Interviewer: The site on this target, the RQC P-site tRNA stabilizing factor, mixes greasy side chains with charged ones. How does a nanobody cover the first kind without leaving the second short of partners?

The target sequence: MRLDKYLKVSRIIKRRPVAKEVADKGRIKVNGVLAKSSTDLKINDQVEIRFGNKILTVRVLEMKDSTKKEDATKMYDIIKETRVESNEEA

The starting nanobody: QVQLQESGGGLVQAGGSLRLSCAASGNTISIYNVGWYRQAPGKEREFVAAINFFDNTDYADSVKGRFTISRDNAKNTVYLQMNSLKPEDTAVYYCASGGNKYWGQGTQVTVSS

Co-folded model of the target and the binder:
């Protein structure tokens, strides 16, 4: 499943154009590698998503193409949150 | 290790209100993707409401407009405000996290006519 579609159907990001923009601006890594909106995901991938000063790491649990609300809650687990600091690599 | 604990259940008359709490321990990210489910005796568990990190909320059609899910990050707690309660809302209510890996023990809600 494409990354941008996954983010929408999992309801991590409400709108697909926003999901595409976040991915294509280099704010998303899959298994530590910079991803694009078109990147294909597989079960158990770790997706790092940067929002503002935070990075959320999610684990892909399901990739069901579904509009059911209960399916969205089962699609991922948030396994880590980190703050982005101005000089964290130093 | 995440532990979830529901509270706030009880007996209430039809048309009344209750506020359920799902308090998490272990880590602070455990309330970032939380769902409420309910199960009446002899029935399958059904979805009630969910909230994610970005405050996207979802509701089952049967509770939409009556129930409100919310989160207090400072208290590491998710709430379910239940208004205009009906006898059909009678069930054990559970919160779940971690992609439904972690569940609380449940809190009984009983709505009398």
């Amino acid at each position: 499943m494409r990354l941008d579609k996954y983010l929408k159907v999992s309801r991590i990001i409400k709108r697909r154009p926003v999901a595409k923009e976040v991915a294509d601006k280099g704010r998303i890594k899959v298994n530590g590698v910079l991803a694009k909106s078109s990147t294909d995901l597989k079960i158990n991938d770790q997706v790092e998503i940067r929002f503002g000063n935070k990075i959320l790491t999610v684990r892909v649990l399901e990739m069901k193409d579904s509009t059911k609300k209960e399916d969205a809650t089962k699609m991922y687990d948030i396994i880590k949150e980190t703050r982005v600091e101005s000089n964290e690599e130093a | 290790q995440v532990q979830l604990q529901e509270s706030g259940g009880g007996l209430v008359q039809a048309g009344g209100s209750l506020r359920l709490s799902c308090a998490a321990s272990g880590n602070t990210i455990s309330i970032y993707n939380v769902g409420w489910y309910r199960q009446a005796p002899g029935k399958e568990r059904e979805f009630v409401a969910a909230i994610n990190f970005f405050d996207n909320t979802d509701y089952a059609d049967s509770v939409k407009g009556r129930f409100t899910i919310s989160r207090d990050n400072a208290k590491n707690t998710v709430y379910l405000q239940m208004n205009s309660l009906k006898p059909e809302d009678t069930a054990v209510y559970y919160c779940a996290s971690g992609g439904n890996k972690y569940w609380g023990q449940g809190t009984q809600v009983t709505v009398s006519s």

Designer: That takes a look at one position after another, numbered sequentially along each chain rather than by an antibody scheme. Every structure and effect on binding here is a computed guess, presumably a reasonable one, and none is measured.

Interviewer: Begin with I29N in CDR1. The binder's Ile29 rests against target Ile78, Ile79, Lys80 and Glu81.

Designer: The design comes out behind the start in the prediction, with no reliable placement on the target. In this arrangement, the isoleucine probably supplies nonpolar contact that an amide cannot replace.

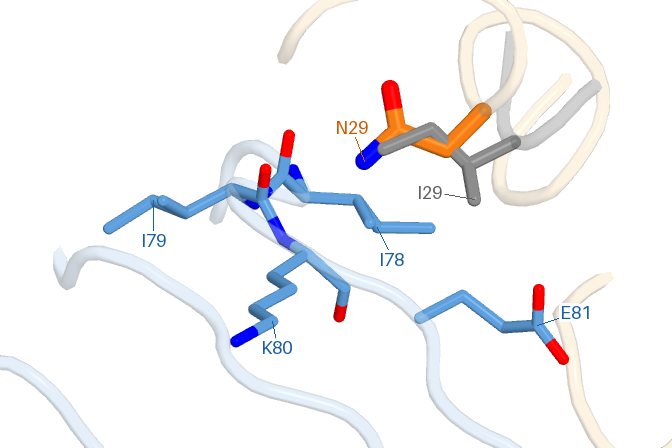
The I29N swap, with the old side chain gray, the new one orange, and target Ile78, Ile79, Lys80 and Glu81 blue. Throughout, dashed lines are the polar contacts of just the one model drawn; some don't hold up in repeat predictions, and the text doesn't count them.

Interviewer: What about N100T in CDR3? The asparagine only grazes target Thr73 and Lys74.

Designer: The prediction puts it behind the start. Its pose is uncertain, and such faint original contacts don't explain the loss.

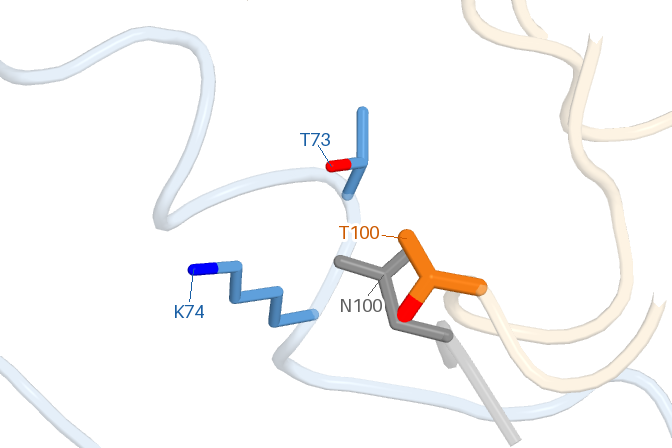
N100T beside target Thr73 and Lys74.

Interviewer: Take N33T, F53Q and N100F together. In CDR1, Asn33 hydrogen-bonds to the backbone of target Thr73 and touches Tyr76. In CDR2, Phe53 leans on target Leu56, while binder Asn100 is at the margin.

Designer: That comes out far behind, without a dependable pose. Losing the hydrogen bond or the ring could matter, but the three swaps can't be separated.

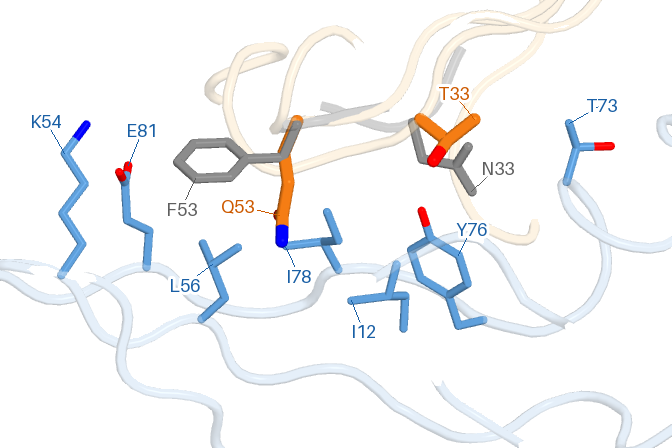
N33T and F53Q laid onto the earlier pose, near target Leu56, Thr73 and Tyr76.

Interviewer: And N33A alone, replacing that same partner of target Thr73 and Tyr76?

Designer: It falls behind in the prediction, so the start remains the current lead. No clear pose emerges. Alanine is small and has no side-chain hydrogen bond to offer, so it may give this patch too little.

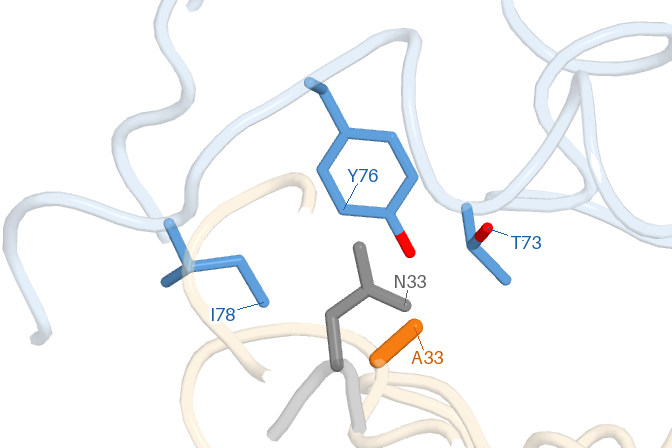
N33A laid onto the earlier pose, with target Thr73, Tyr76 and Ile78.

Interviewer: Next come Y32S, Y59D and G99N. Binder Tyr32 touches target Leu56 and Ile78 and hydrogen-bonds to Glu81. The backbone of binder Tyr59 bonds to target Lys69, and Gly99 in CDR3 just brushes the area around target Thr73 and Tyr76.

Designer: This design comes out ahead in the prediction and becomes the current lead, with all three swaps. The pose shifts. Ser32 keeps the bond to target Glu81, and Asp59 the backbone bond to target Lys69. Asn99 lies against target Thr73, Tyr76 and Ile78, bonding to the Tyr76 backbone.

Elsewhere, binder Asn33 moves its hydrogen bond from target Thr73 to Tyr76, binder Asn52 gains one to the backbone of target Ile12, and binder Ile29 leaves target Ile78 and Lys80. A smaller residue at 32 and a larger one at 99 may let the loops reseat, though no single swap can take the credit.

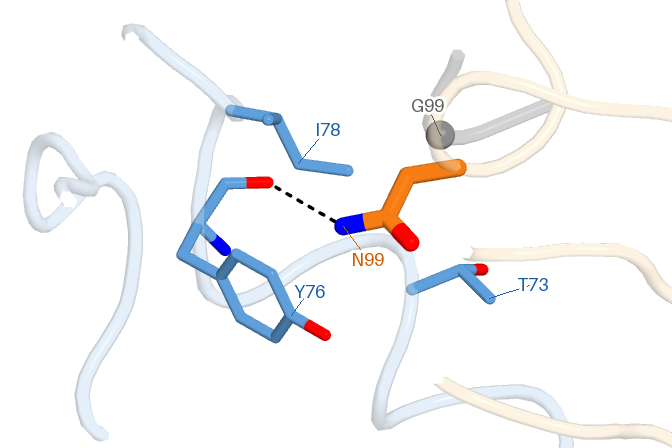
G99N with the old binder laid onto the new pose, beside target Thr73, Tyr76 and Ile78.

Interviewer: How do N52Y, F53E and N56L fare in CDR2? Both asparagines bond to the target backbone, Asn52 at Arg11 and Ile12, and Asn56 at Ile12. Binder Phe53 contacts target Lys54, Ile55, Leu56 and Glu81.

Designer: Far behind the current lead, and the prediction finds no convincing pose. The design removes two bonding amides and puts an acid near target Glu81, any of which might contribute.

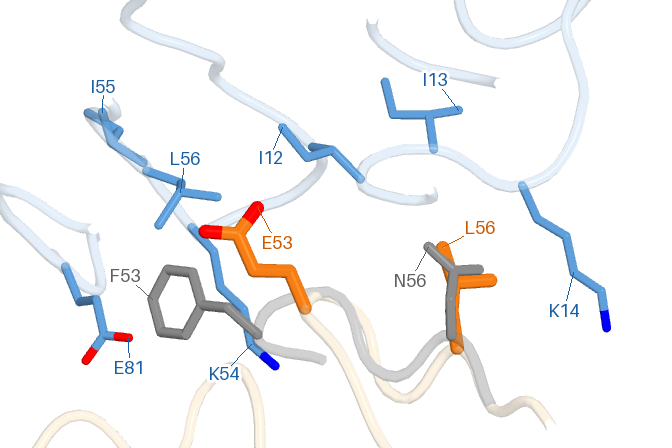
F53E and N56L laid onto the earlier pose, near target Ile12, Lys14, Leu56 and Glu81.

Interviewer: Consider N33I, D59Y and N99L. Binder Asn33 and Asn99 both bond to target Tyr76 and touch Ile78, while binder Asp59 has its backbone bond to target Lys69.

Designer: The combination lands behind in the prediction. Ile33 still touches target Ile78, and Leu99 covers target Thr73, Tyr76 and Ile78, but Tyr59 has no lasting contact. All three hydrogen bonds are gone, and the remaining packing apparently doesn't make up for them.

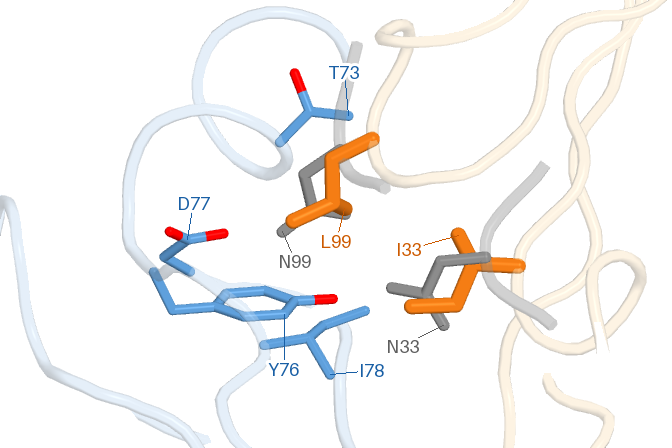
N99L and N33I against target Thr73, Tyr76, Asp77 and Ile78.

Interviewer: What does N56E do? The asparagine bonds to the backbone of target Ile12.

Designer: It comes out behind in the prediction. Glu56 reaches target Ile13, Lys14, Arg15 and Val18, bonding to the backbones of Lys14 and Arg15. However, binder Asn52 loses both its bonds to the target backbone, which may cost more than the new contacts bring.

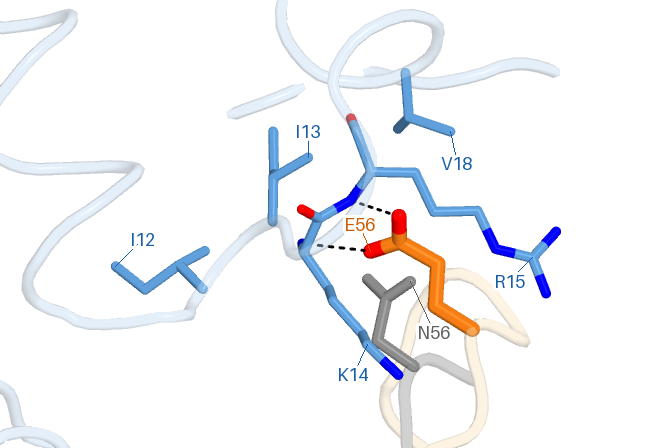
N56E among target Ile12, Ile13, Lys14, Arg15 and Val18.

Interviewer: And N33F, where the asparagine bonds to target Tyr76 and touches Ile78?

Designer: The prediction places it ahead, making it the current lead. Phe33 spans target Leu56, Tyr76, Ile78 and Glu81. Covering this largely nonpolar patch with a ring probably outweighs the lost hydrogen bond.

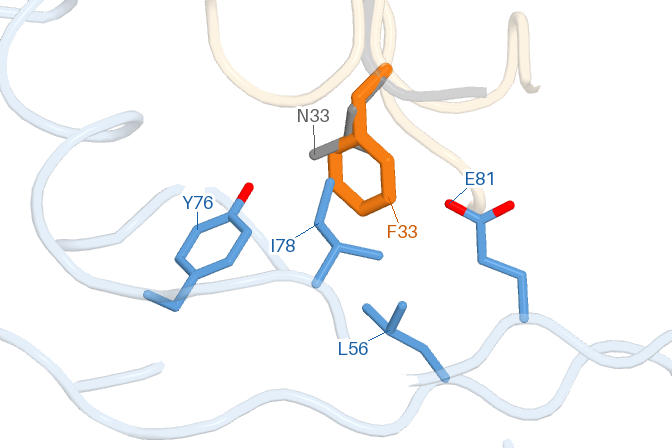
N33F beside target Leu56, Tyr76, Ile78 and Glu81.

Interviewer: Then N56Y. Here the asparagine touches target Lys14 as well as bonding to the Ile12 backbone.

Designer: This swap comes out ahead in the prediction and joins the current lead. Tyr56 settles against target Ile12, Ile13, Lys14 and Phe51. A broad ring likely suits the isoleucines, the phenylalanine and the lysine's hydrocarbon stem better than an amide or an acid does.

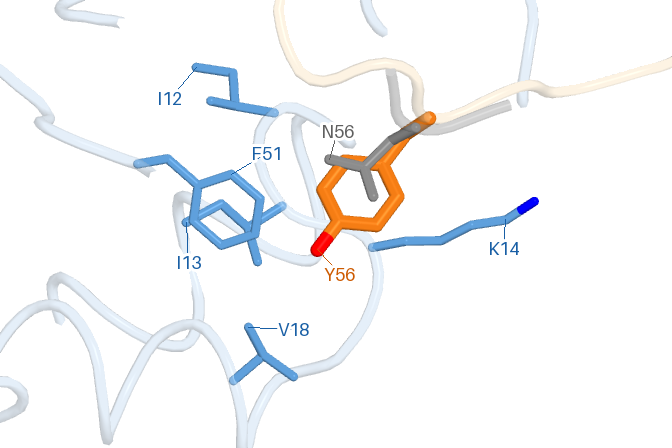
N56Y with target Ile12, Ile13, Lys14 and Phe51.

Interviewer: What about I29N on this background? The isoleucine now has no consistent contact with the target.

Designer: Here it is ahead in the prediction, and it is carried forward. Asn29 hydrogen-bonds to target Arg83 and the Glu81 backbone, although binder Ser30 and Phe33 lose contacts with that glutamate. The same swap was behind at the start, where the isoleucine had packing to lose. With that packing already gone, a polar group seems more useful.

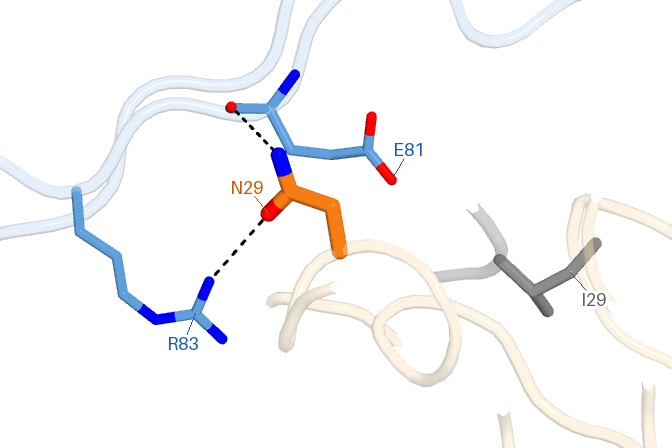
I29N with the old binder laid onto the new pose, near target Glu81 and Arg83.

Interviewer: Now N29S, F33W and F53Y. Binder Asn29 makes those bonds, and binder Phe33 covers target Leu56, Tyr76 and Ile78. Binder Phe53 meets target Lys54, Leu56, Glu81 and Arg83.

Designer: In the prediction, that design drops far behind, with no trustworthy pose. Serine may be too short, or the larger rings may crowd their shared neighbour, target Leu56. Which matters is unresolved.

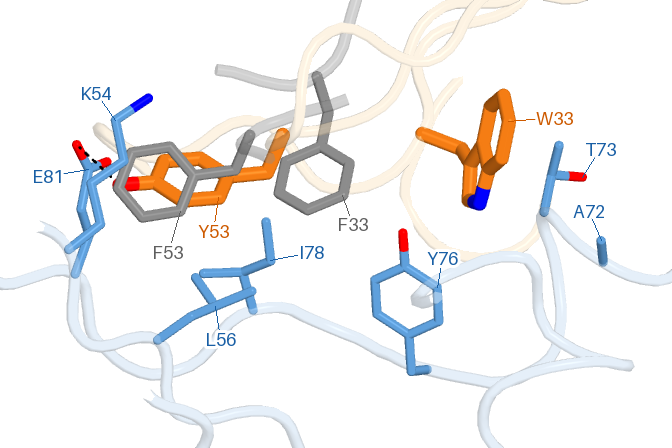
F53Y and F33W near target Lys54, Leu56, Tyr76 and Ile78.

Interviewer: How about F54L in CDR2? The phenylalanine sits among target Ile12, Ile49, Phe51, Lys54 and Leu56.

Designer: Leucine comes out far behind in the prediction, and the binder can't be placed with confidence. Being greasy seems insufficient, as this pocket probably needs the ring's reach and flat shape.

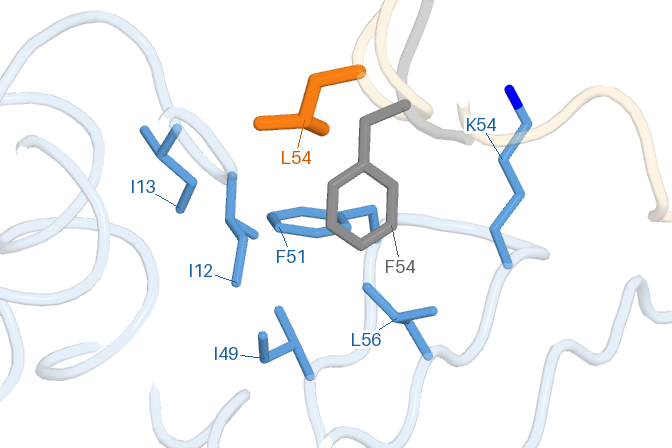
F54L among target Ile12, Ile49, Phe51 and Leu56.

Interviewer: And F54Y, in that same pocket?

Designer: Also far behind, with no settled pose predicted. Tyrosine adds only a hydroxyl, which suggests that the pocket lacks either room or a polar partner for it.

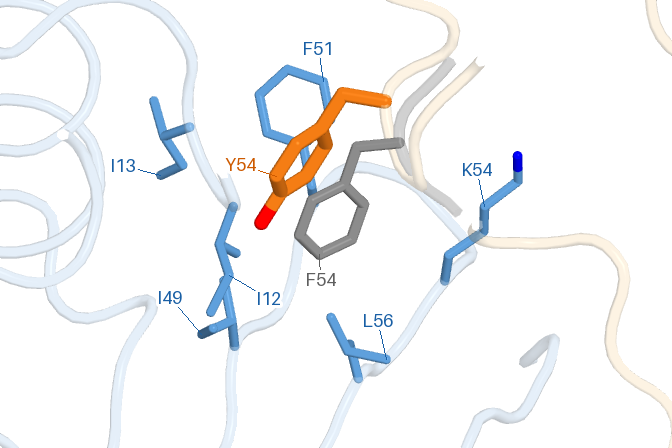
F54Y with target Ile12, Ile49, Phe51 and Leu56.

Interviewer: Y56F takes the hydroxyl off the ring that touches target Ile12, Ile13, Lys14 and Phe51. What follows?

Designer: The two come out about level in the prediction, and the current lead keeps Tyr56. Phe56 still meets target Ile13, Lys14 and Phe51, so the ring probably does most of the work.

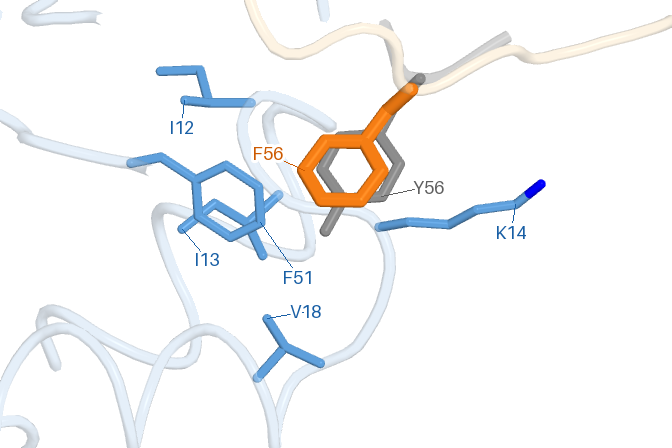
Y56F beside target Ile12, Ile13, Lys14 and Phe51.

Interviewer: What of F54I, replacing the ring next to target Ile12, Ile49 and Phe51?

Designer: The prediction leaves it far behind, its pose in doubt. Like leucine, branched isoleucine presumably can't fill the space as a flat ring does.

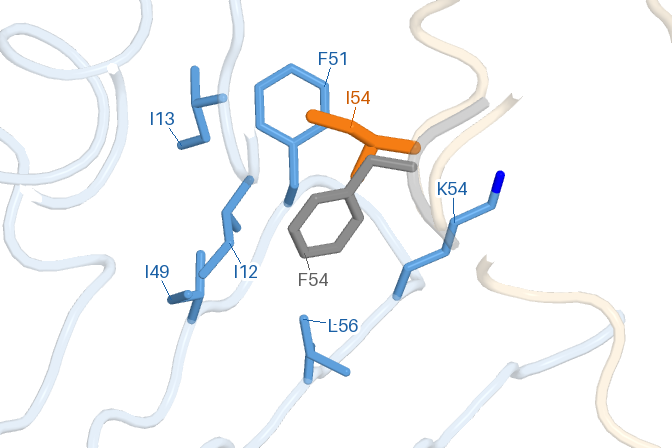
F54I among target Ile12, Ile49, Phe51 and Leu56.

Interviewer: And D58F in CDR2? The aspartate forms salt bridges with target Arg11 and Lys69.

Designer: It is roughly even in the prediction, so the current lead keeps Asp58. Phe58 lies along target Arg11 and Lys14. Contact with those long side chains may offset the lost salt bridges.

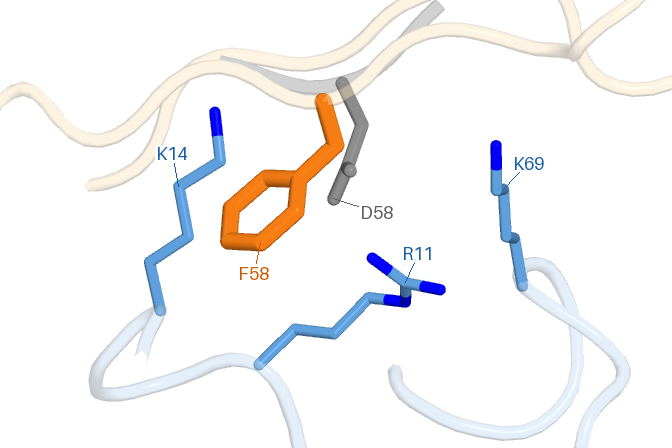
D58F near target Arg11, Lys14 and Lys69.

Interviewer: Which design stands best overall?

Designer: The one carrying I29N, Y32S, N33F, N56Y, Y59D and G99N. It comes out far ahead of the start in the prediction, with a confidently modelled interface.

Its sequence: QVQLQESGGGLVQAGGSLRLSCAASGNTNSISFVGWYRQAPGKEREFVAAINFFDYTDDADSVKGRFTISRDNAKNTVYLQMNSLKPEDTAVYYCASGNNKYWGQGTQVTVSS

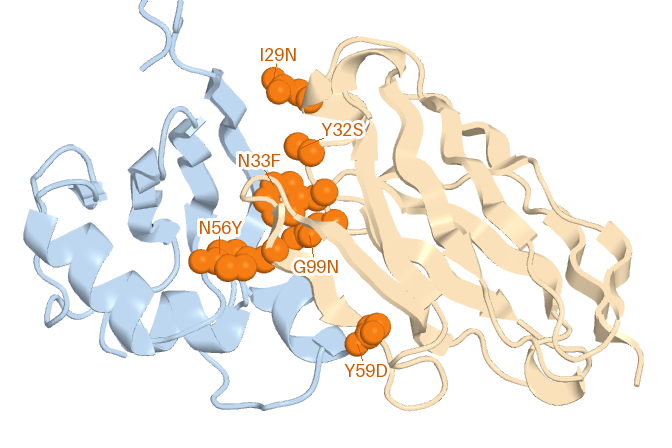
The whole final complex, with the target pale blue, the binder pale orange and the side chains that differ from the start as orange spheres.

Interviewer: So what does this target want from a binder?

Designer: The predictions favor aromatic rings on its nonpolar patches. Binder Phe54 fits among target Ile12, Ile49 and Phe51, and binder Phe33 covers target Leu56, Tyr76 and Ile78. Either tyrosine or phenylalanine serves at binder position 56. Binder Phe53 also lies on target Leu56, though its role is never isolated.

Around those rings, they favor hydrogen bonds: binder Asn29 and Ser32 to target Glu81, Asn29 also to target Arg83, binder Asn52 to the target backbone at Arg11 and Ile12, and binder Asn99 to the target backbone at Thr73 and Tyr76. Binder position 58 accepts an acid or a ring beside target Arg11.

On the binder, they argue against leucine, isoleucine or tyrosine at 54, glutamate at 56 and, in the starting pose, alanine at 33 or threonine at 100. Position 29 depends on its surroundings: the predictions favor isoleucine while it lies against the target, and asparagine once that contact is gone and polar partners are within reach.